Client: What surface does this antibody Fv cover on its target, a PadR family transcriptional regulator from Alphaproteobacteria?

Target sequence: MPFELGNWESQVRKGLLELVLLTLLQRGERYGYELVRATRDALGSAIIEGTVYPILTRLARDGLITHRWSTDDTAQPRKYYRLTADGIAVLKEMSDRWLKQDESIRRLLMESTR

Starting design: VH: EVQLVESGGGLVQPGGSLRLSCAASGFKDSTDYVHWVRQAPGKGLEWVASIILYIKITYYADSVKGRFTISADTSKNTAYLQMNSLRAEDTAVYYCAREYIGTGDDPSPGLSYWGQGTLVTVSS VL: DIQMTQSPSSLSASVGDRVTITCRASQSIFNDLAWYQQKPGKAPKLLIYSASKLQSGVPSRFSGSRSGTDFTLTISSLQPEDFATYYCQQYYIFSSEATFGQGTKVEIK

This is the structural model for those sequences.
């Protein structure tokens, strides 16, 4: 198979989805549709429900998030997600490692274009 | 017995500089965000700057960008606001406030902890 | 930038009245909205976070709600200690600023 930039971009997004979802939950619980919309705004229109919900399920299985069901004035139950204490610890570590990685890659790219 | 104490306010001439400090005590957990919020005499609250402590990312209001710098020394549990090129419109009471990432049992975004404020007066 | 339009700018009410204060966001901010109370000479106090969640230690007569981009703070039965100025604040994750509304001064008749 020839190299495809779309394939590379997809792998980059997959590596970042957990960090993005944990980041979106740091300021309070959110229901699933809000998370899908916010993730799409952050990472692009290729993000759909079929991409986000399996990752939310994995994060919950790994104990990084939890959920509750709620009924508001809309009369439809909504699944709201929120961070656990373990999820907060992982978010802080992932954020730190990502920023160090980003700084290193930026430095490399700037030096290679001199 | 959680306390935030601001210091460093005072009278300064236009174009001058001041450094505000916000010392925290009594916290059981590390605070995740520090904010500076100001209030000019007789006016409302204006957000000034924020820092995310665990990654040191900073944000500034447009009115202070390039002039103010927020920073923190986690070993001293203290945040700072370096204010340069001060103008008359920077005259205000400056509050520090702290926010942390809540757990599923205690999700509490927002500015839960505030100091009592320190007055900065910029006048000839 | 997200603008928060708070209304009214002031109101007068009697003890026991139901008081309603509104903030309108210029765009969707999800539920990333907090309400604060400030008494003269004092620092603000957090009342409501996430649009509708009551902060610990805040009396249950305070409540918050959202309808689209309209947010409402309600005091179900005004008490003498509720004389204060109230502010909303958006903290939408994609906003570069954490904008406050202009404030609502509640005066006791």
């Amino acid at each position: 198979m020839p190299f495809e930039l779309g394939n590379w971009e997809s792998q980059v997004r997959k590596g970042l989805l957990e960090l993005v979802l944990l980041t979106l939950l740091q300021r309070g619980e959110r229901y699933g549709y809000e998370l899908v919309r916010a993730t799409r705004d952050a990472l692009g229109s290729a993000i759909i429900e079929g991409t986000v919900y399996p990752i939310l399920t994995r994060l919950a299985r790994d104990g990084l998030i939890t959920h509750r069901w709620s009924t508001d004035d809309t009369a439809q139950p909504r699944k709201y997600y929120r961070l656990t204490a373990d999820g907060i610890a992982v978010l802080k570590e992932m954020s730190d490692r990502w920023l160090k990685q980003d700084e290193s890659i930026r430095r490399l790219l700037m030096e290679s274009t001199r | 017995e959680v306390q935030l104490v601001e210091s460093g306010g005072g009278l300064v001439q236009p174009g001058g500089s001041l450094r505000l400090s916000c010392a925290a005590s009594g916290f059981k957990d590390s605070t995740d965000y520090v904010h500076w919020v100001r209030q000019a005499p007789g006016k409302g609250l204006e957000w000034v700057a924020s820092i995310i402590l665990y990654i040191k990312i900073t944000y500034y209001a447009d009115s202070v960008k390039g002039r103010f710098t927020i920073s923190a020394d986690t070993s001293k549990n203290t945040a700072y606001l370096q204010m340069n090129s001060l103008r008359a419109e920077d005259t205000a009471v400056y509050y520090c406030a702290r926010e942390y990432i809540g757990t599923g049992d205690d999700p509490s975004p927002g500015l839960s902890y505030w100091g009592q404020g320190t007055l900065v007066t910029v006048s000839s | 930038d997200i603008q928060m339009t708070q209304s009214p700018s002031s109101l007068s009410a009697s003890v026991g009245d139901r008081v309603t204060i509104t903030c309108r966001a210029s765009q969707s901010i999800f539920n990333d909205l907090a309400w604060y109370q400030q008494k003269p000479g004092k620092a603000p106090k957090l009342l409501i976070y996430s649009a509708s969640k009551l902060q610990s230690g805040v009396p249950s007569r305070f409540s918050g709600s959202r309808s689209g981009t309209d947010f409402t703070l309600t005091i179900s039965s005004l008490q003498p200690e509720d004389f204060a100025t109230y502010y909303c604040q958006q903290y939408y994750i994609f906003s570069s600023e954490a904008t406050f509304g202009q404030g609502t001064k509640v005066e006791i008749k």

Consultant: It covers a short, charged loop, the helices on either side, a bit of strand and one face of a later helix. Numbering runs sequentially along each chain. The structures and changes in binding described here are all predictions, not measurements.

Client: How does heavy-chain P109E with light-chain D32E fare?

Consultant: It ranks far lower than the start. Heavy-chain Pro109 in CDR-H3 originally rests against target Arg27, and light-chain Asp32 in CDR-L1 forms a salt bridge with target Arg30. The variant has no reliable pose, so contacts cannot show which mutation is responsible.

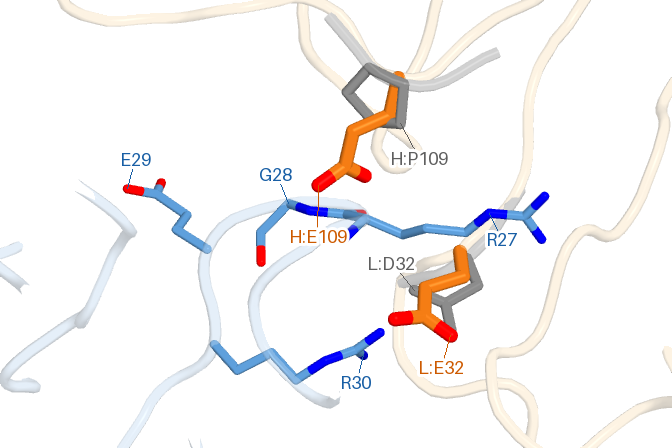
Light-chain D32E and heavy-chain P109E are overlaid on the earlier pose near target Arg27 to Arg30, with old side chains gray, new ones orange and target residues blue. These views use one predicted model apiece and draw its polar contacts as dashes; the text goes by what most predictions agree on, which may be fewer bonds.

Client: What about light-chain Y91L?

Consultant: This ranks higher and becomes the best design so far. Like tyrosine, leucine at this CDR-L3 position lies against target Arg27 and hydrogen-bonds to it through the backbone, so the aromatic ring seems dispensable. Heavy-chain Ile55 also gains contact with target Asp96, but the local contacts leave the improvement unexplained.

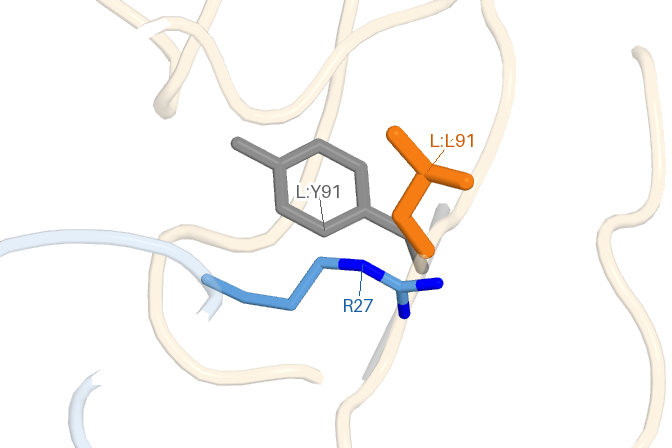
Light-chain Y91L is shown beside target Arg27.

Client: Keeping that leucine, what does heavy-chain D32E do?

Consultant: The variant ranks lower. The CDR-H1 aspartate forms a salt bridge with target Lys92, whereas glutamate finds no lasting partner. Since the charge is unchanged, the extra length probably spoils the geometry.

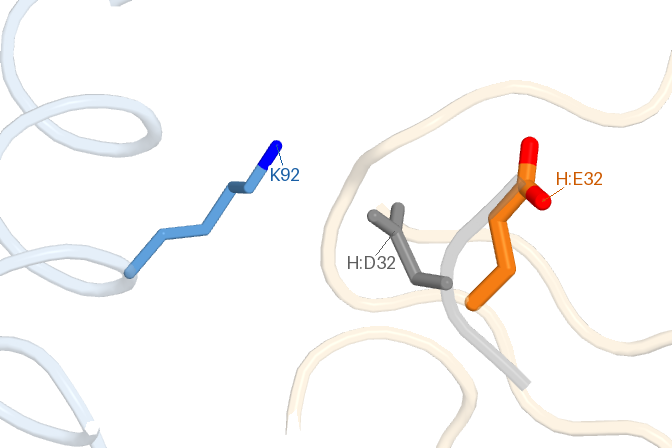
Heavy-chain D32E is shown with target Lys92.

Client: And heavy-chain D32I with light-chain I93F?

Consultant: Together they rank far lower. Heavy-chain Ile32 cannot form the salt bridge and only grazes target Gln26 and Lys92. In CDR-L3, light-chain Ile93 contacts target Leu24, Gln26 and Arg27, while phenylalanine shifts to Thr23 and Leu24. Among other changes, light-chain Asn31 gains a hydrogen bond to target Glu34, and heavy-chain Tyr33 loses one to target Gln26. Either mutation could be costly.

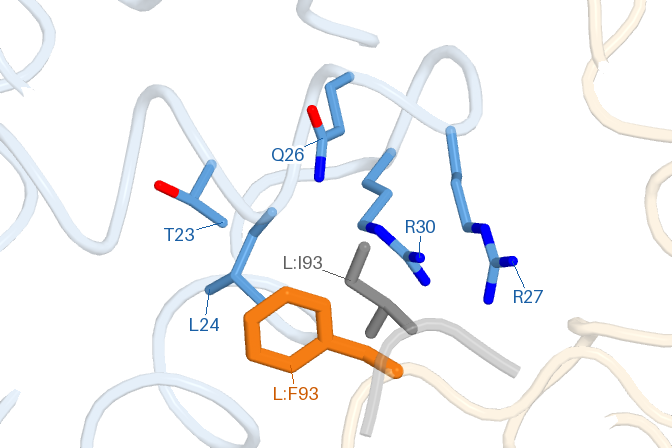
Light-chain I93F appears among target Thr23, Leu24, Gln26 and Arg27.

Client: How about heavy-chain E99D?

Consultant: It ranks far lower. In CDR-H3, the glutamate lies along target Arg27 and forms a salt bridge with it. Aspartate may be too short to do likewise, though the variant gives no dependable pose to check.

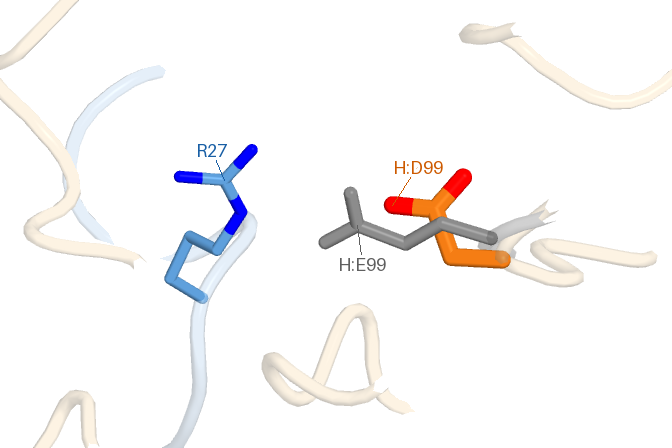
Heavy-chain E99D is overlaid on the earlier pose beside target Arg27.

Client: What happens with heavy-chain D29S plus light-chain I93L?

Consultant: That pair ranks far lower. Heavy-chain Asp29 in CDR-H1 only brushes target Lys92, while light-chain Ile93 nestles against target Leu24, Gln26 and Arg27. Isoleucine's branching may matter, but the new placement is uncertain and neither mutation is isolated.

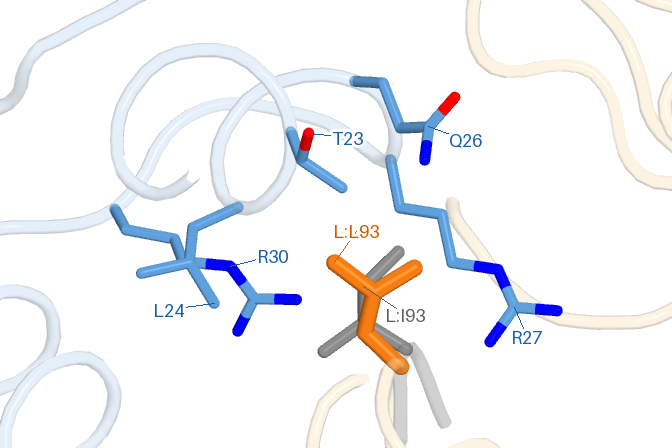
Light-chain I93L is shown near target Leu24, Gln26 and Arg27.

Client: And heavy-chain I55W with light-chain D32E?

Consultant: This ranks about level with the best design so far and is not kept. In CDR-H2, heavy-chain Ile55 touches target Ser95, Asp96 and Leu99; tryptophan instead meets Gln26, Leu91 and Ser95, hydrogen-bonding to the serine. Gains and losses nearby may cancel. Light-chain Glu32 retains the salt bridge to target Arg30, suggesting that heavy-chain P109E is the likelier problem in the earlier pairing.

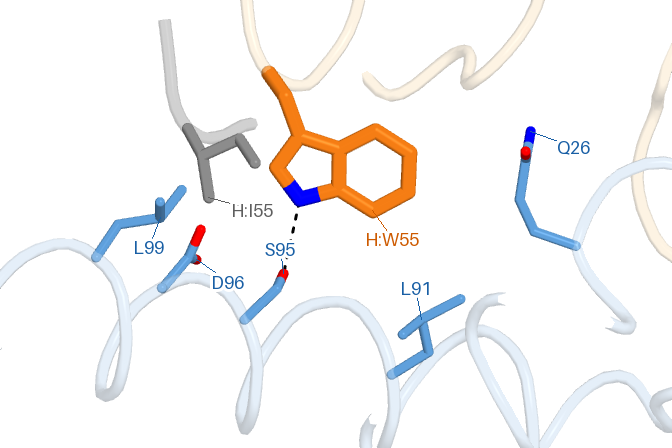
Heavy-chain I55W appears with target Gln26, Leu91, Ser95, Asp96 and Leu99.

Client: What of heavy-chain I55Y with light-chain F30Y?

Consultant: The variant ranks far lower. Beforehand, heavy-chain Ile55 sits on the target helix around Ser95, and light-chain Phe30 in CDR-L1 touches target Ala38. Both positions gain a hydroxyl, but no trustworthy pose emerges to explain the drop.

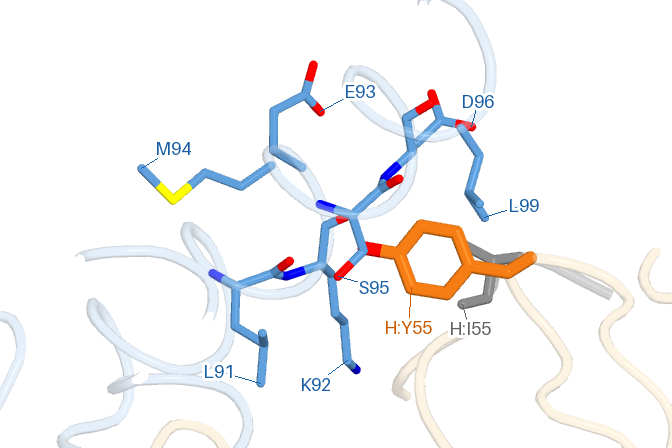
Heavy-chain I55Y is overlaid on the earlier pose near target Ser95, Asp96 and Leu99.

Client: How does heavy-chain Y54D rank?

Consultant: Far lower. This CDR-H2 tyrosine hydrogen-bonds to target Gln26 and leans on target Lys92. The variant cannot be placed with confidence; aspartate could attract the lysine, but presumably lacks the ring's reach and surface.

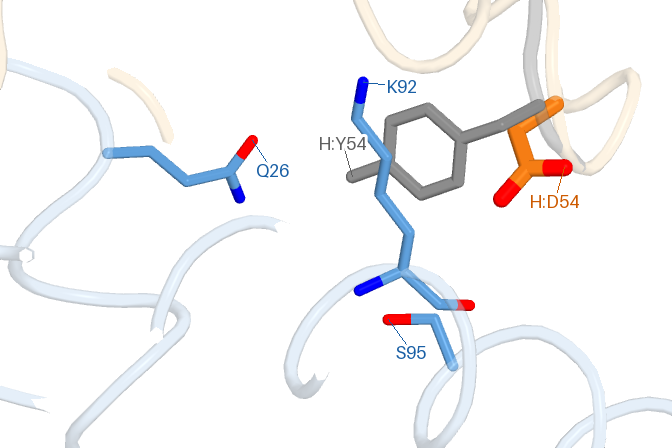
Heavy-chain Y54D is overlaid on the earlier pose near target Gln26, Lys92 and Ser95.

Client: What about heavy-chain G102Y with light-chain K53M?

Consultant: It ranks higher, and both mutations join the best design so far. In CDR-H3, heavy-chain Gly102 hardly reaches target Ile88, whereas tyrosine spreads across target Arg27, Gly28, Glu29 and Arg82 and makes a backbone-to-backbone hydrogen bond with Gln26. In CDR-L2, light-chain Lys53 forms a salt bridge with target Glu29 but sits near the positive target Arg68; methionine makes no stable contact. Added packing, relieved repulsion or both could account for the gain.

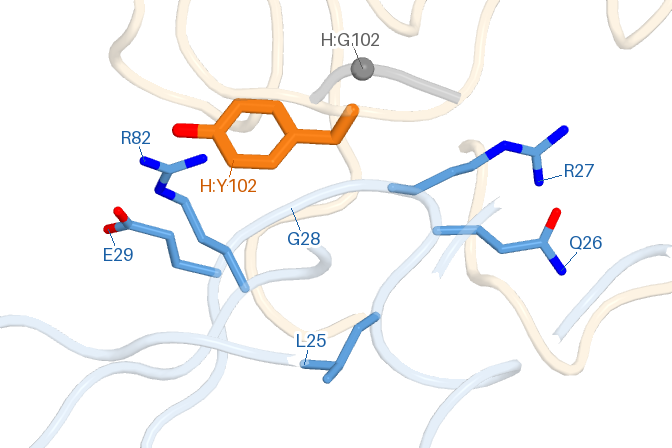
Heavy-chain G102Y is shown with target Gln26 to Glu29 and Arg82.

Client: From there, what do heavy-chain I101K and light-chain L91Q do?

Consultant: They rank far lower. Heavy-chain Ile101 in CDR-H3 fits against target Gln26 and Ile88, and light-chain Leu91 against target Arg27. Burying charged or polar groups there may be costly, although the variant's pose is unresolved.

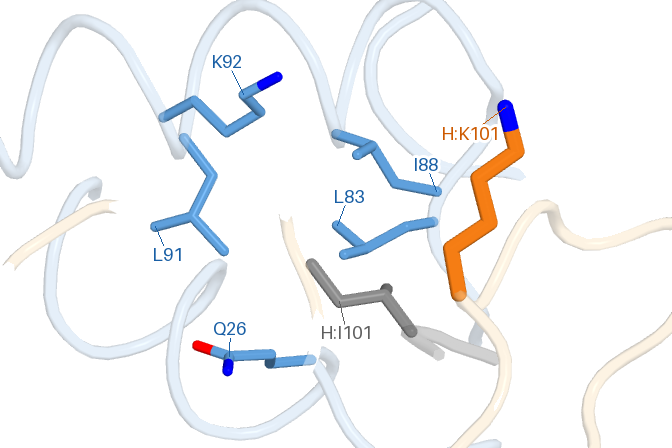
Heavy-chain I101K appears near target Gln26, Ile88 and Lys92.

Client: And light-chain F30D with light-chain I93T?

Consultant: This also ranks far lower. Light-chain Phe30 now covers target Arg30, Glu34 and Ala38, and light-chain Ile93 meets target Leu24 and Gln26. Smaller, polar replacements plausibly sacrifice that packing, but there is no credible pose to confirm it.

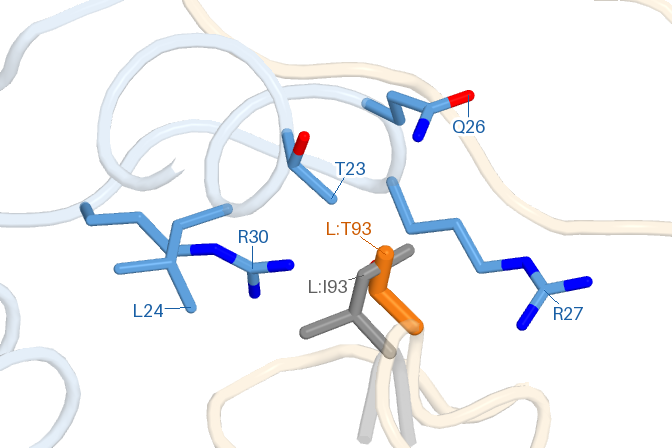
Light-chain I93T is overlaid on the earlier pose near target Leu24 and Gln26.

Client: How about heavy-chain T103E with light-chain F30Y?

Consultant: The rank is essentially unchanged, and neither is carried forward. In CDR-H3, heavy-chain Thr103 skims target Arg82 and Ile88; glutamate makes a backbone hydrogen bond to the former and rests on the latter. Light-chain Tyr30 keeps target Ala38 but trades Arg30 and Glu34 for a hydrogen bond to Asp41. Its tolerance here casts suspicion on heavy-chain I55Y in the earlier pair.

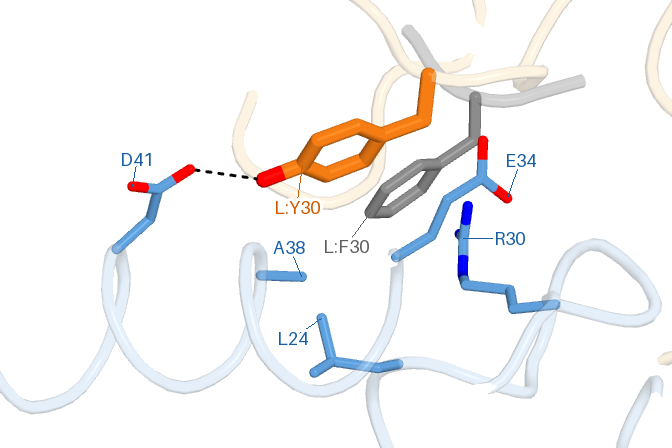
Light-chain F30Y is shown with target Arg30, Glu34, Ala38 and Asp41.

Client: What comes of heavy-chain Y54E with light-chain D32Q?

Consultant: The combination ranks far lower. It removes the heavy-chain tyrosine that spans target Gln26 and Lys92, and the light-chain charge that pairs with target Arg30. Both losses could matter, and the new contacts cannot be assigned reliably.

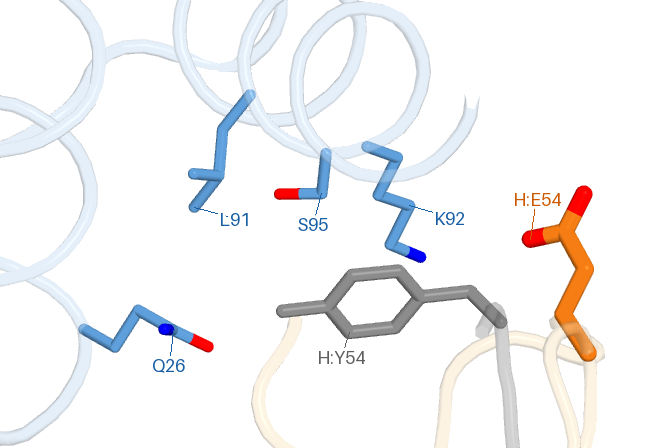
Heavy-chain Y54E is overlaid on the earlier pose near target Gln26 and Lys92.

Client: And light-chain F30S plus light-chain Y92D?

Consultant: Again the variant ranks far lower, with no settled pose. Serine removes the ring covering target Arg30, Glu34 and Ala38, while light-chain Tyr92 in CDR-L3 has only a glancing contact with target Arg27 to lose. Lost packing is a plausible cause, but the added charge may contribute.

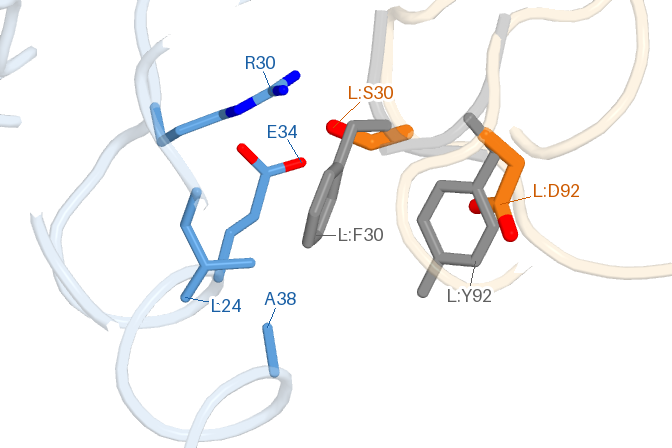
Light-chain F30S and Y92D are overlaid on the earlier pose near target Leu24, Arg30, Glu34 and Ala38.

Client: What does heavy-chain Y33I do?

Consultant: It ranks lower. The CDR-H1 tyrosine hydrogen-bonds to target Gln26, whereas isoleucine has no hydroxyl and merely brushes target Arg27. That lost bond probably matters. Heavy-chain Tyr102 also loses contact with target Arg82, though heavy-chain Thr103 settles against target Ile88.

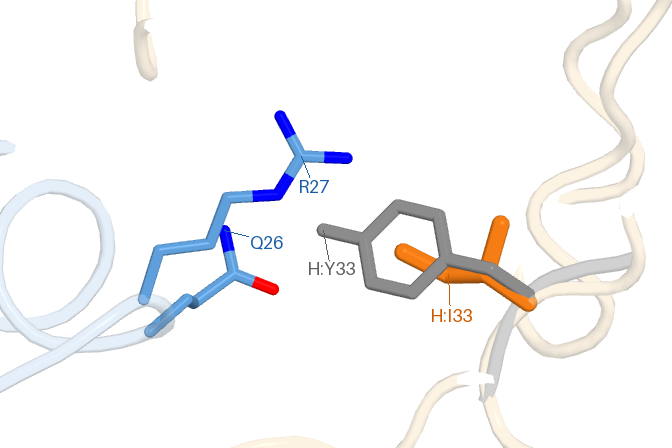
Heavy-chain Y33I appears beside target Gln26 and Arg27.

Client: And heavy-chain I57L?

Consultant: It ranks about the same and is not adopted. Either side chain at this CDR-H2 position touches target Leu99, which seems to accept both hydrophobic shapes.

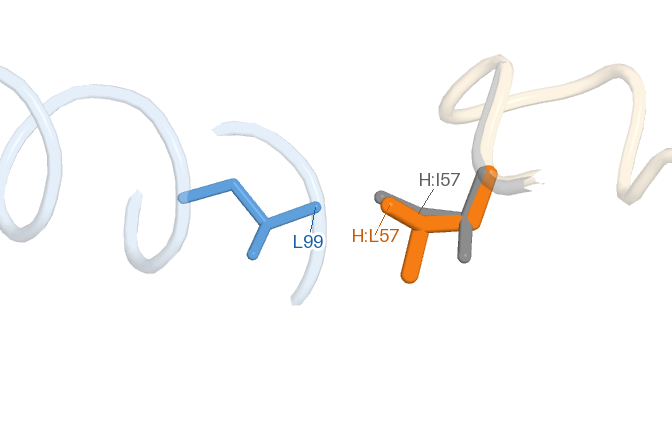
Heavy-chain I57L is shown with target Leu99.

Client: Which design is best overall?

Consultant: The one carrying light-chain Y91L, heavy-chain G102Y and light-chain K53M. It ranks far higher than the start, with moderate confidence in its predicted interface.

Final design: VH: EVQLVESGGGLVQPGGSLRLSCAASGFKDSTDYVHWVRQAPGKGLEWVASIILYIKITYYADSVKGRFTISADTSKNTAYLQMNSLRAEDTAVYYCAREYIYTGDDPSPGLSYWGQGTLVTVSS VL: DIQMTQSPSSLSASVGDRVTITCRASQSIFNDLAWYQQKPGKAPKLLIYSASMLQSGVPSRFSGSRSGTDFTLTISSLQPEDFATYYCQQLYIFSSEATFGQGTKVEIK

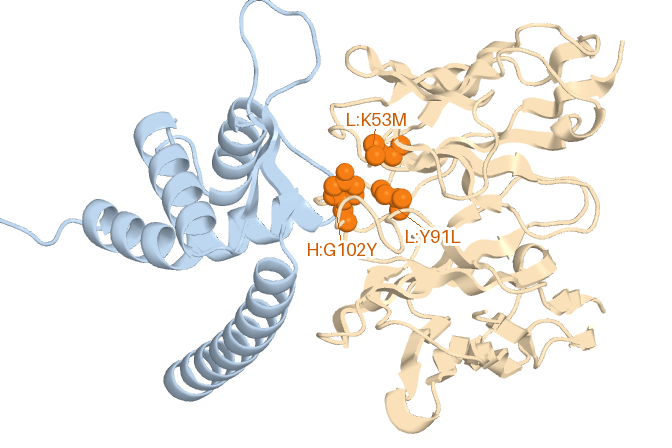
The whole complex shows the target in pale blue, the binder in pale orange and side chains that differ from the start as orange spheres.

Client: So what does this target want from a binder?

Consultant: The predictions favor surrounding target Gln26 and Arg27, with hydrogen bonds from heavy-chain Tyr33 and Tyr54 and packing from heavy-chain Ile101, Tyr102 and Pro109 and light-chain Leu91 and Ile93. They favor acids facing the target's positive residues: heavy-chain Glu99 for Arg27 and heavy-chain Asp32 for Lys92, both sensitive to length, and light-chain Asp32, or perhaps glutamate, for Arg30.

Around that core, they favor an aromatic ring at light-chain position 30, hydrophobic side chains at heavy-chain positions 55 and 57, and possibly a neutral residue at light-chain position 53. They argue against resizing those two heavy-chain acids, removing the hydrogen-bonding tyrosines, or replacing packing residues with charged or small polar ones, though lessons from paired mutations remain tentative.